# Shaping a minibinder against a Tlde1 domain

The surface this binder covers is made mostly of loops. It offers arginine and lysine side chains, exposed backbone groups that can form hydrogen bonds, and a small patch of leucine and tyrosine. It belongs to a Tlde1 domain-containing protein from Didymodactylos carnosus, and the 86-residue minibinder meets it with an N-terminal loop and its first and third helices.

Target sequence: MTYNADRYTDIGMEYNQPVDIAGTLCKSNCLTMGETQSTGASGSYTYSQSKKTFCNDNTRECKPAYSGYKGETDQTKRGLGPIPKGSYTIENSCKNDRERCNLKPDTTNNMYGRDRFQIHGDNGKNDQSASQGCIIVDKNGRRELNKGDRVYVTD

Starting binder: NIPYDEDDSPEVIELKDKMQDLMLEMYEAFDELEKKGFDSPESRALRKLIKKKYRKFLKIAKKAPEEHQEDIRLEYEEVLDNILNR

This is the structural model for those sequences.
């Protein structure tokens, strides 16, 4: 409720915000697609727990990443396990003073009572101890992330 | 989850490490409390342990630089919401 803003009300209205349709991103080209919403597409990323990679789904570029405290693999363990498998949306651009972004889980995710996941940087110890569930990836990987981008968490 | 930044000084990293350890200890004790039951014979001792760790957490949190206080506040609010007010 602070720098992260209202983590669920930042947009103000849910999916059917009409303002972007009214001549913002999809002016002349939207007519040929027949869609009712802006298609200025959000980015798409996939985190693989087993591969320890954070990949841009559009460019196919992958960066090293991890989630979970010192190699913990049980996603149900609060404070230790990796981010639960599922789909997430970036709530705020990582292009901020702290270079961090919040992950909003889809309501269909099983979160095991865990919450408040972020993408942030490492602590330099090379022992995977900077995560209690957040996804750790370097500055370059975080700086490309924008509000609305999708993050898919897989094995 | 108190986030680390690449620009954190060694002193800030140490401070965050101490708080992270206390968070893990509180969650471990709370998991045990859930397993034993909130009205079990062990519950009083486990609650006392959690409160002791929480007090240590708050002492360290007060020493943190101002730019980290918001991240820390979010974490102790999580402890209050999920552990201490149960």
């Amino acid at each position: 409720m602070t720098y992260n803003a209202d983590r669920y009300t930042d947009i103000g209205m849910e999916y059917n915000q009409p303002v972007d349709i009214a001549g913002t991103l999809c002016k002349s080209n939207c007519l040929t697609m027949g869609e009712t919403q802006s298609t200025g597409a959000s980015g798409s990323y996939t985190y693989s727990q087993s591969k320890k990679t954070f990949c841009n789904d559009n460019t196919r570029e992958c960066k090293p990443a991890y989630s979970g405290y010192k190699g913990e693999t049980d996603q149900t363990k609060r404070g230790l396990g990796p981010i639960p498998k599922g789909s997430y949306t970036i709530e705020n651009s990582c292009k901020n003073d702290r270079e961090r972004c919040n992950l909003k889980p889809d309501t269909t995710n099983n979160m095991y009572g865990r919450d408040r996941f972020q993408i942030h940087g490492d602590n330099g110890k090379n022992d995977q101890s900077a995560s209690q569930g957040c996804i750790i990836v370097d500055k370059n990987g975080r700086r490309e992330l924008n509000k609305g981008d999708r993050v898919y968490v897989t094995d | 989850n108190i986030p680390y930044d690449e620009d954190d000084s060694p002193e800030v990293i140490e401070l965050k490490d101490k708080m992270q350890d206390l968070m893990l200890e509180m969650y471990e004790a709370f998991d045990e409390l859930e397993k034993k039951g909130f009205d079990s014979p062990e519950s009083r001792a486990l609650r006392k342990l959690i409160k002791k760790k929480y007090r240590k957490f708050l002492k360290i949190a007060k020493k943190a630089p101002e730019e980290h206080q918001e991240d820390i506040r979010l974490e102790y609010e999580e402890v209050l919401d999920n552990i201490l007010n149960r």

Nothing here is measured: the structures are predicted, and each change in binding reflects how a model rates the variant's interface. Every design mutates the parent, meaning the best binder so far, and is compared with it. Mutated residues always belong to the binder.

## Design 1

Glu6 changes to Gln and His68 to Arg. In the parent, Glu6 forms a salt bridge with target Arg142 and rests against Lys139, while His68 hydrogen-bonds to target Arg98.

The design ranks far worse and is dropped. Its placement is too uncertain to read new contacts. Removing an acid and adding a base plausibly suits this positive region poorly, but either mutation could be responsible.

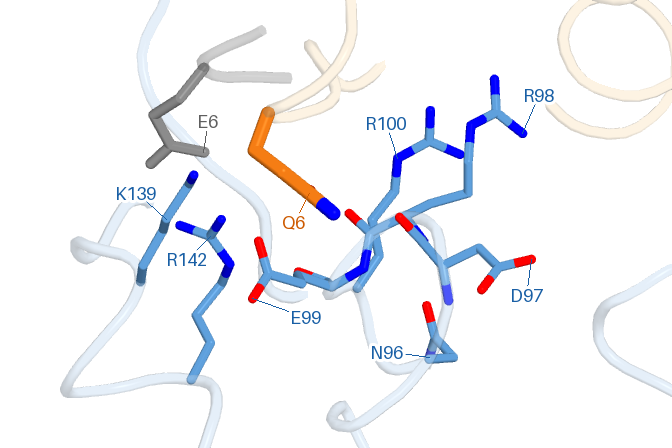
Glu6 to Gln, overlaid on the parent's pose near target Glu99, Lys139 and Arg142, with the old side chain gray, the new one orange and target residues blue. The close-ups each come from a single predicted structure, whose polar contacts are dashed; the text follows the consensus of the predictions, so the two can differ.

## Design 2

Asn1 becomes Arg. The asparagine lies against target Gln132 and Cys134 and hydrogen-bonds to the Gln132 backbone.

This ranks worse, so the parent stands. Arg1 gains a salt bridge with target Asp115 but leaves Cys134 and approaches the like-charged Arg114. The new ion pair apparently does not repay those costs.

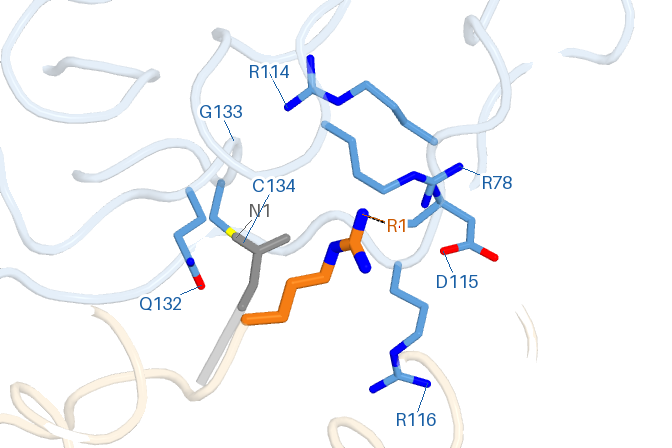
Asn1 to Arg, with target Arg114, Asp115, Gln132 and Cys134.

## Design 3

Tyr4, which sits against target Asn123 and Ala130, becomes Phe.

The ranking is about the same, and the mutation is not kept. Phe4 touches the same residues, suggesting that the ring makes the contact and the hydroxyl adds little.

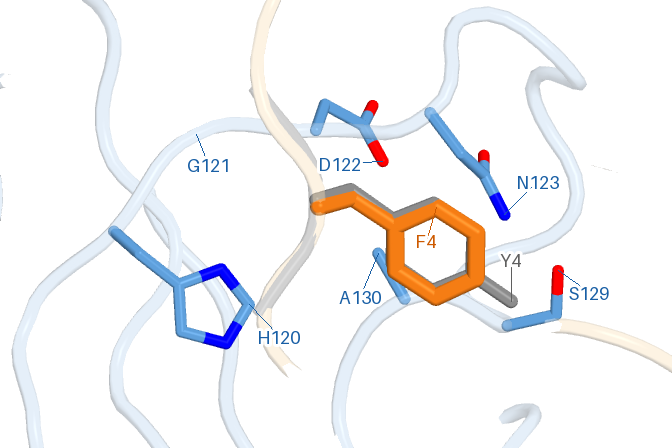
Tyr4 to Phe, beside target Asn123 and Ala130.

## Design 4

Asn1, the binder's contact with target Gln132 and Cys134, becomes Gln.

The design ranks better and becomes the parent. Gln1 hydrogen-bonds to target His120 and to the backbone of Ala130, Gln132, Gly133 and Cys134. An amide both donates and accepts hydrogen bonds, and the extra methylene probably lets it reach more of this loop.

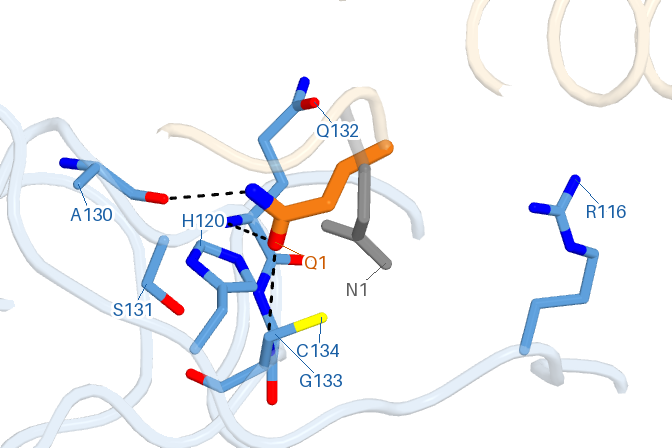
Asn1 to Gln, among target His120, Ala130, Gln132, Gly133 and Cys134.

## Design 5

Tyr4 to Phe is combined with Leu24 to Val. Tyr4 touches target Asn123 and Ala130, and Leu24, in the first helix, touches target Tyr69, Leu80 and Gln132.

The pair ranks better, and both are carried forward. Each residue keeps its partners, while binder Tyr27 and Glu28 now reach target Leu80. Since Phe4 alone was neutral in an earlier parent, Val24 is the likelier cause, perhaps because a smaller side chain lets the helix settle closer.

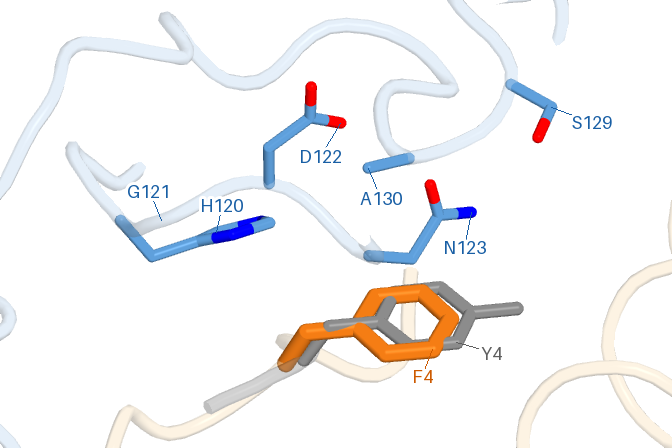
Tyr4 to Phe, one of the paired mutations, near target Asn123 and Ala130.

## Design 6

Asp5 changes to Asn, Glu6 to Asp and Leu74 to Glu. Asp5 forms salt bridges with target Arg98 and Arg100, Glu6 pairs with target Arg142, and the Leu74 backbone hydrogen-bonds to target Arg116.

The result ranks far worse and is discarded. Asn5 trades its salt bridges for a hydrogen bond to Arg100, Asp6 still pairs with Arg142 but lies less closely against it, and Glu74 keeps the backbone bond. Binder Glu75 also loses its salt bridge to Arg116. No single mutation can be blamed.

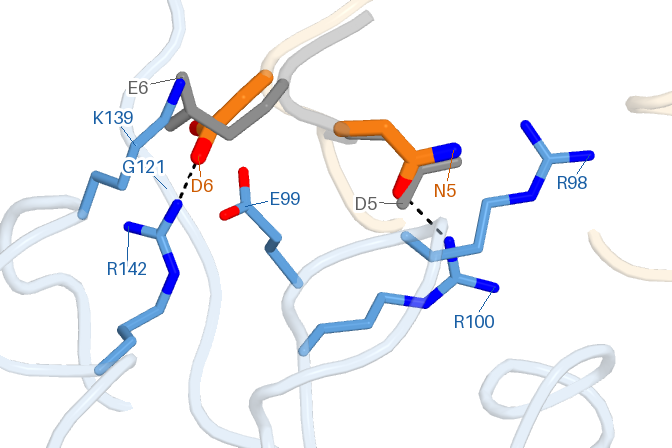
Glu6 to Asp and Asp5 to Asn, with target Arg98, Arg100 and Arg142.

## Design 7

Tyr27 becomes Glu. Its ring lies across target Arg78, Gly79 and Leu80.

This ranks far worse, leaving the parent in place. Glu27 loses Leu80 and makes no salt bridge with Arg78. A carboxylate is probably a poor substitute for a broad, flat ring on this partly nonpolar patch.

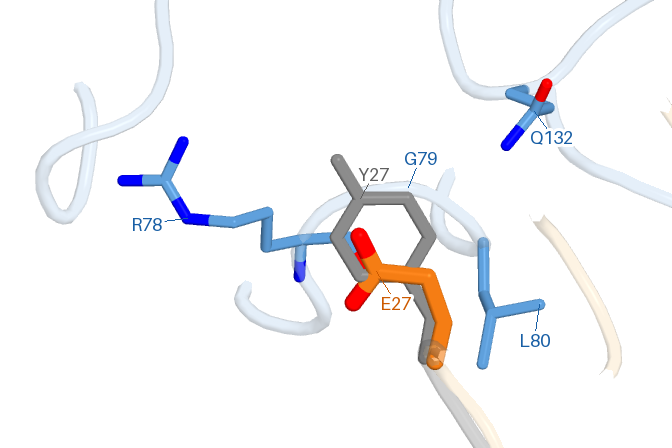
Tyr27 to Glu, against target Arg78, Gly79 and Leu80.

## Design 8

Tyr27 and Glu78 both become Phe. Tyr27 covers target Arg78 through Leu80, while binder Glu78, in the third helix, forms salt bridges with target Arg78 and Arg116.

The design ranks worse and is set aside. Phe27 preserves the ring's contacts, whereas Phe78 touches Arg116 but cannot form salt bridges. The lost charge is the likelier explanation, though this pair alone cannot prove it.

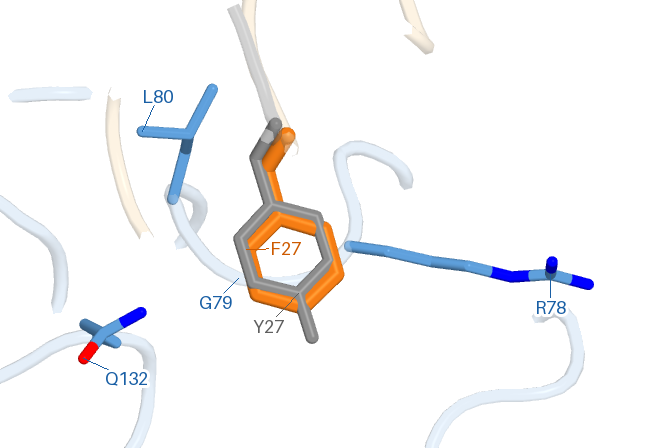
Tyr27 to Phe, one of the paired mutations, over target Arg78, Gly79 and Leu80.

## Design 9

Asp5 changes to His and Glu6 to Asp. The parent's acids pair with target Arg98 and Arg100, and with target Arg142, respectively.

It ranks far worse, and neither mutation survives. His5 hydrogen-bonds to Arg98, and Asp6 keeps its salt bridge with less surrounding contact. Farther away, binder Glu75 and Glu78 lose their salt bridges. Asp6 is shared with design 6, raising the suspicion that it is too short.

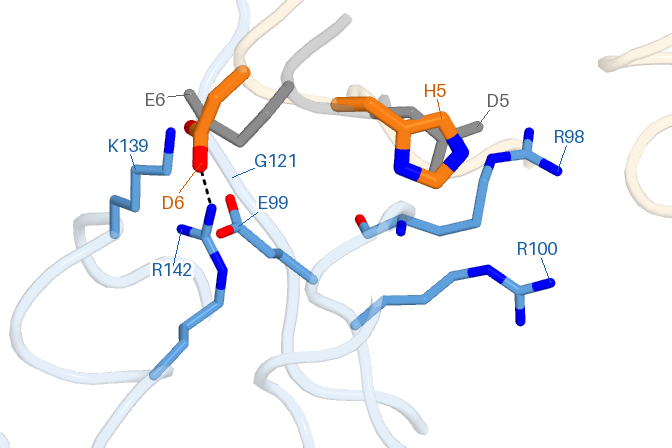
Glu6 to Asp and Asp5 to His, near target Arg98, Arg100, Lys139 and Arg142.

## Design 10

Gln1 becomes Val and Glu6 becomes Thr. Gln1 hydrogen-bonds to target His120 and the loop around Gln132, and Glu6 pairs with target Arg142.

The combination ranks far worse and is dropped. Val1 merely touches Gln132, and Thr6 exchanges the salt bridge for a hydrogen bond to target Glu99. Both losses could matter, and their shares are unknown.

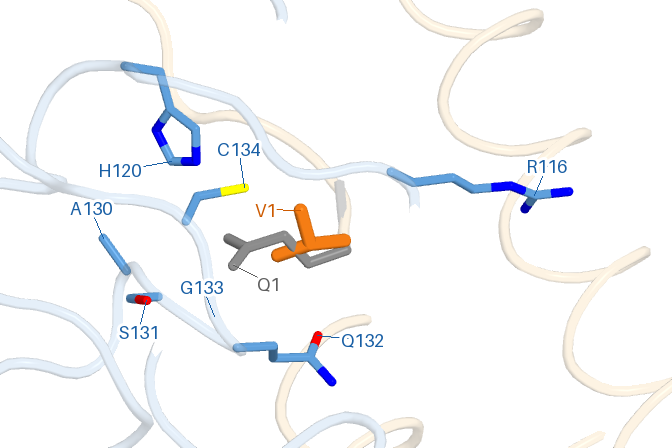
Gln1 to Val, with target His120, Gln132 and Cys134.

## Design 11

Asp5 changes to Gln and His68 to Tyr. Asp5 pairs with target Arg98 and Arg100, while His68 now only grazes Arg98.

The ranking holds about level, so the parent stays. Gln5 rests against Arg98 without salt bridges, and Tyr68 finds no lasting partner. The charge at position 5 therefore looks dispensable, which strengthens the suspicion of Asp6 in designs 6 and 9.

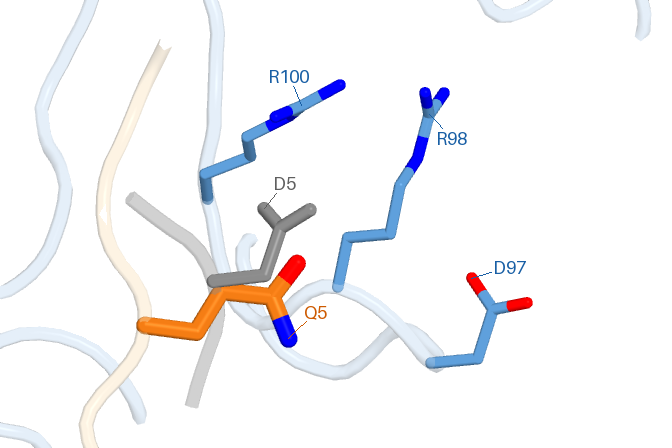
Asp5 to Gln, beside target Arg98 and Arg100.

## Design 12

Gln20 becomes Asn. The glutamine hydrogen-bonds to the backbone of target Ser129 and leans on Gln132.

This ranks worse and is not kept. Asn20 loses the hydrogen bond and only brushes Gln132. The shorter amide probably cannot span the gap from the helix.

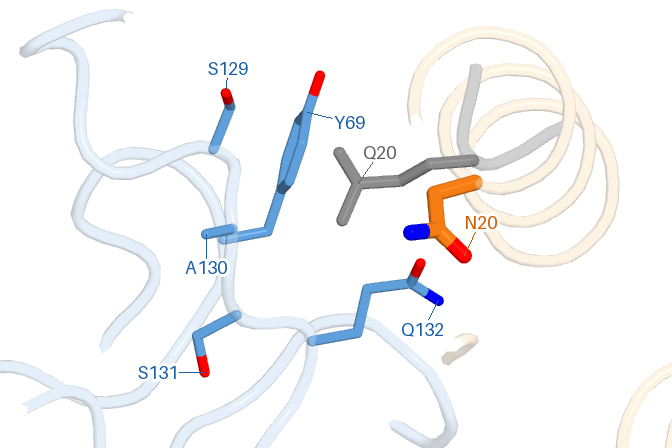
Gln20 to Asn, facing target Ser129 and Gln132.

## Design 13

Gln1 reverts to Asn, Gln20 changes to Arg and Val24 reverts to Leu. Gln1 bonds to target His120 and the loop around Gln132, Gln20 bonds to target Ser129, and Val24 touches target Tyr69, Leu80 and Gln132.

The design ranks far worse and is discarded. Asn1 misses the Ala130 backbone, Arg20 keeps the Ser129 bond, and with Leu24 back, binder Tyr27 and Glu28 lose Leu80. Undoing earlier gains may explain the fall, leaving the effect of Arg20 unresolved.

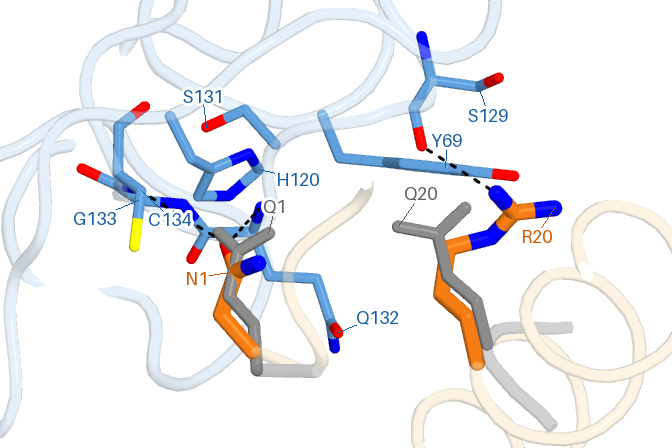
Gln1 to Asn and Gln20 to Arg, with target Tyr69, His120, Ser129 and Gln132.

## Design 14

Tyr27, lying over target Arg78, Gly79 and Leu80, becomes Phe with no other mutation.

It ranks about the same, and the parent keeps Tyr. Phe27 makes the same contacts, so the ring seems sufficient. This also points to Glu78 to Phe as the cost in design 8.

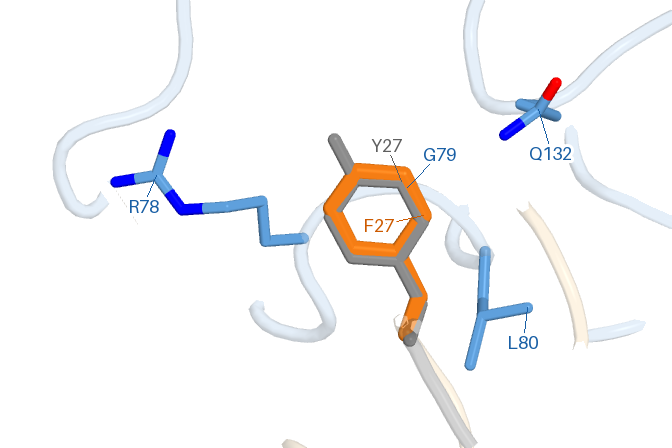
Tyr27 to Phe, against target Arg78, Gly79 and Leu80.

## Design 15

Gln1 becomes Phe, replacing the amide that bonds to target His120 and the backbone around Gln132.

The ranking is far worse, so Gln1 stays. Phe1 touches only Gln132, and the hydrogen bonds vanish. This isolated mutation suggests that bulk cannot replace polar partners here.

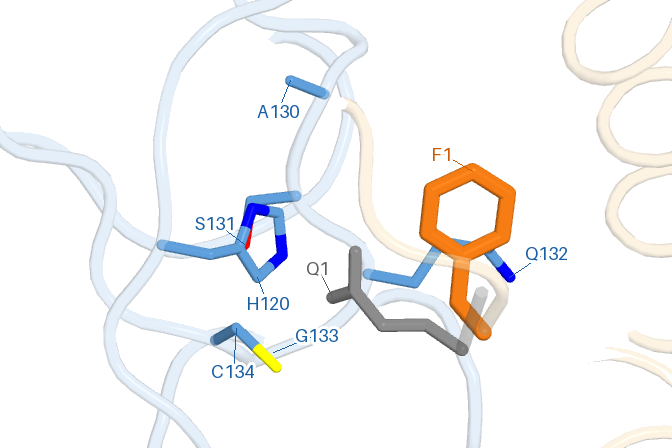
Gln1 to Phe, near target His120, Gln132 and Cys134.

## Design 16

Met23, in the first helix, becomes Ser. The methionine makes only glancing contact with target Gln132.

The design ranks better and becomes the parent. Ser23 hydrogen-bonds to Gln132, and a small hydroxyl probably suits that polar neighbor better than a long nonpolar chain. The gain comes despite lost salt bridges from binder Glu75 to target Arg116 and from binder Glu78 to target Arg78.

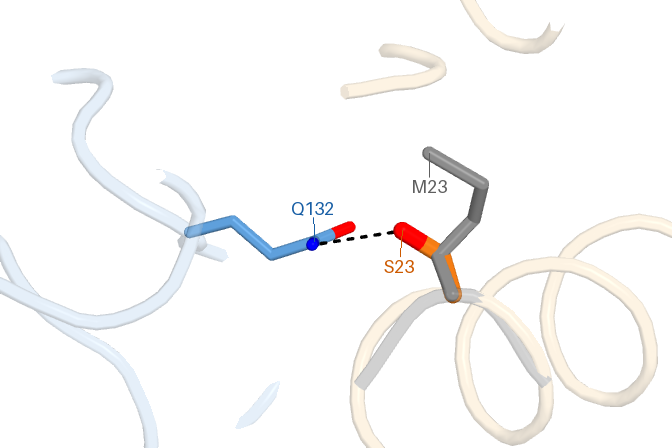
Met23 to Ser, beside target Gln132.

## Design 17

Ile13 changes to Leu, Asp31 to Glu and Leu74 to Gln. Ile13 just grazes target Asn123, Asp31 just grazes target Lys77, and the Leu74 backbone bonds to target Arg116.

Together they rank better, and all are carried forward. The longer Glu31 forms a salt bridge with Lys77, while Leu13 and Gln74 make no stable target contact. The backbone of binder Phe4 gains bonds to target His120 and Gly121, and binder Asp5 loses its salt bridges. Glu31 is a plausible contributor, but its effect is not isolated.

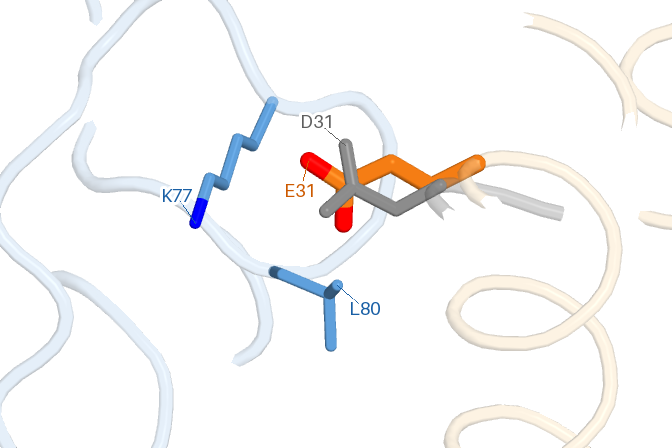
Asp31 to Glu, with target Lys77 and Leu80.

## Design 18

Asp17 changes to Ser, Glu78 to Asp and Asn82 to His. Asp17 pairs with target Lys125, binder Glu78 rests against target Arg116, and Asn82 touches target Arg78.

The ranking is essentially unchanged, and the parent stands. Ser17 hydrogen-bonds to Lys125, Asp78 pairs with Arg116, and His82 hydrogen-bonds to target Arg78, while binder Asp81 loses its salt bridge to Arg116. Gains and losses may cancel.

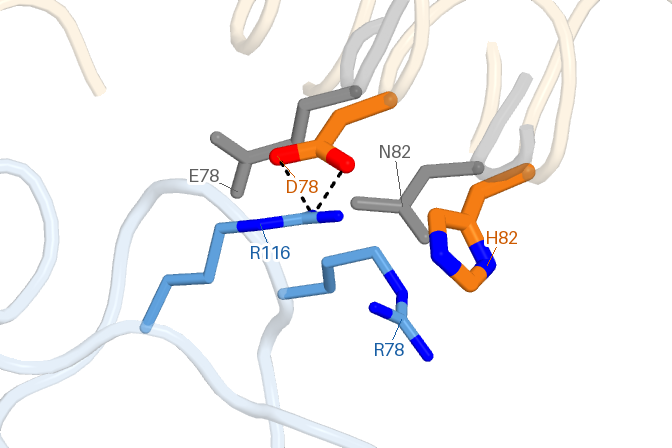
Glu78 to Asp and Asn82 to His, near target Arg78 and Arg116, with the parent overlaid on the new pose.

## What the predictions favor

Design 17 is the best overall and ranks far better than the start, with a confidently predicted interface. It carries Asn1 to Gln, Tyr4 to Phe, Ile13 to Leu, Met23 to Ser, Leu24 to Val, Asp31 to Glu and Leu74 to Gln.

Final binder: QIPFDEDDSPEVLELKDKMQDLSVEMYEAFEELEKKGFDSPESRALRKLIKKKYRKFLKIAKKAPEEHQEDIRQEYEEVLDNILNR

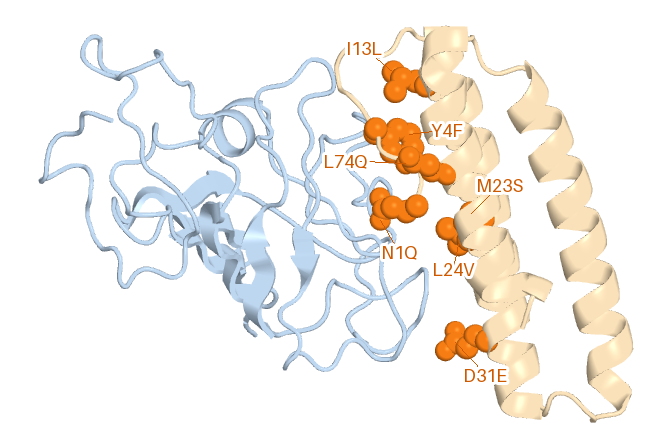
The final complex, with the target pale blue, the binder pale orange and side chains that differ from the start as orange spheres.

The predictions favor well-sized polar side chains around target Ser129 to Cys134: Gln at binder position 1, Gln at 20 and Ser at 23. Beside target Leu80, they favor an aromatic ring at binder position 27 and probably the compact Val at 24. Either Tyr or Phe serves at position 4.

Acids face the target's basic residues, with binder Glu6 at Arg142, Glu31 at Lys77, Asp71 at Arg98 and Arg100, and Glu78 at Arg116. Every design replacing Glu6 ranks far worse, although none changes it alone, whereas the charge of Asp5 appears optional. The substitutions to avoid are Arg or a nonpolar residue at position 1, the shorter Asn at 20, Glu in place of the ring at 27 and, probably, Phe in place of the acid at 78.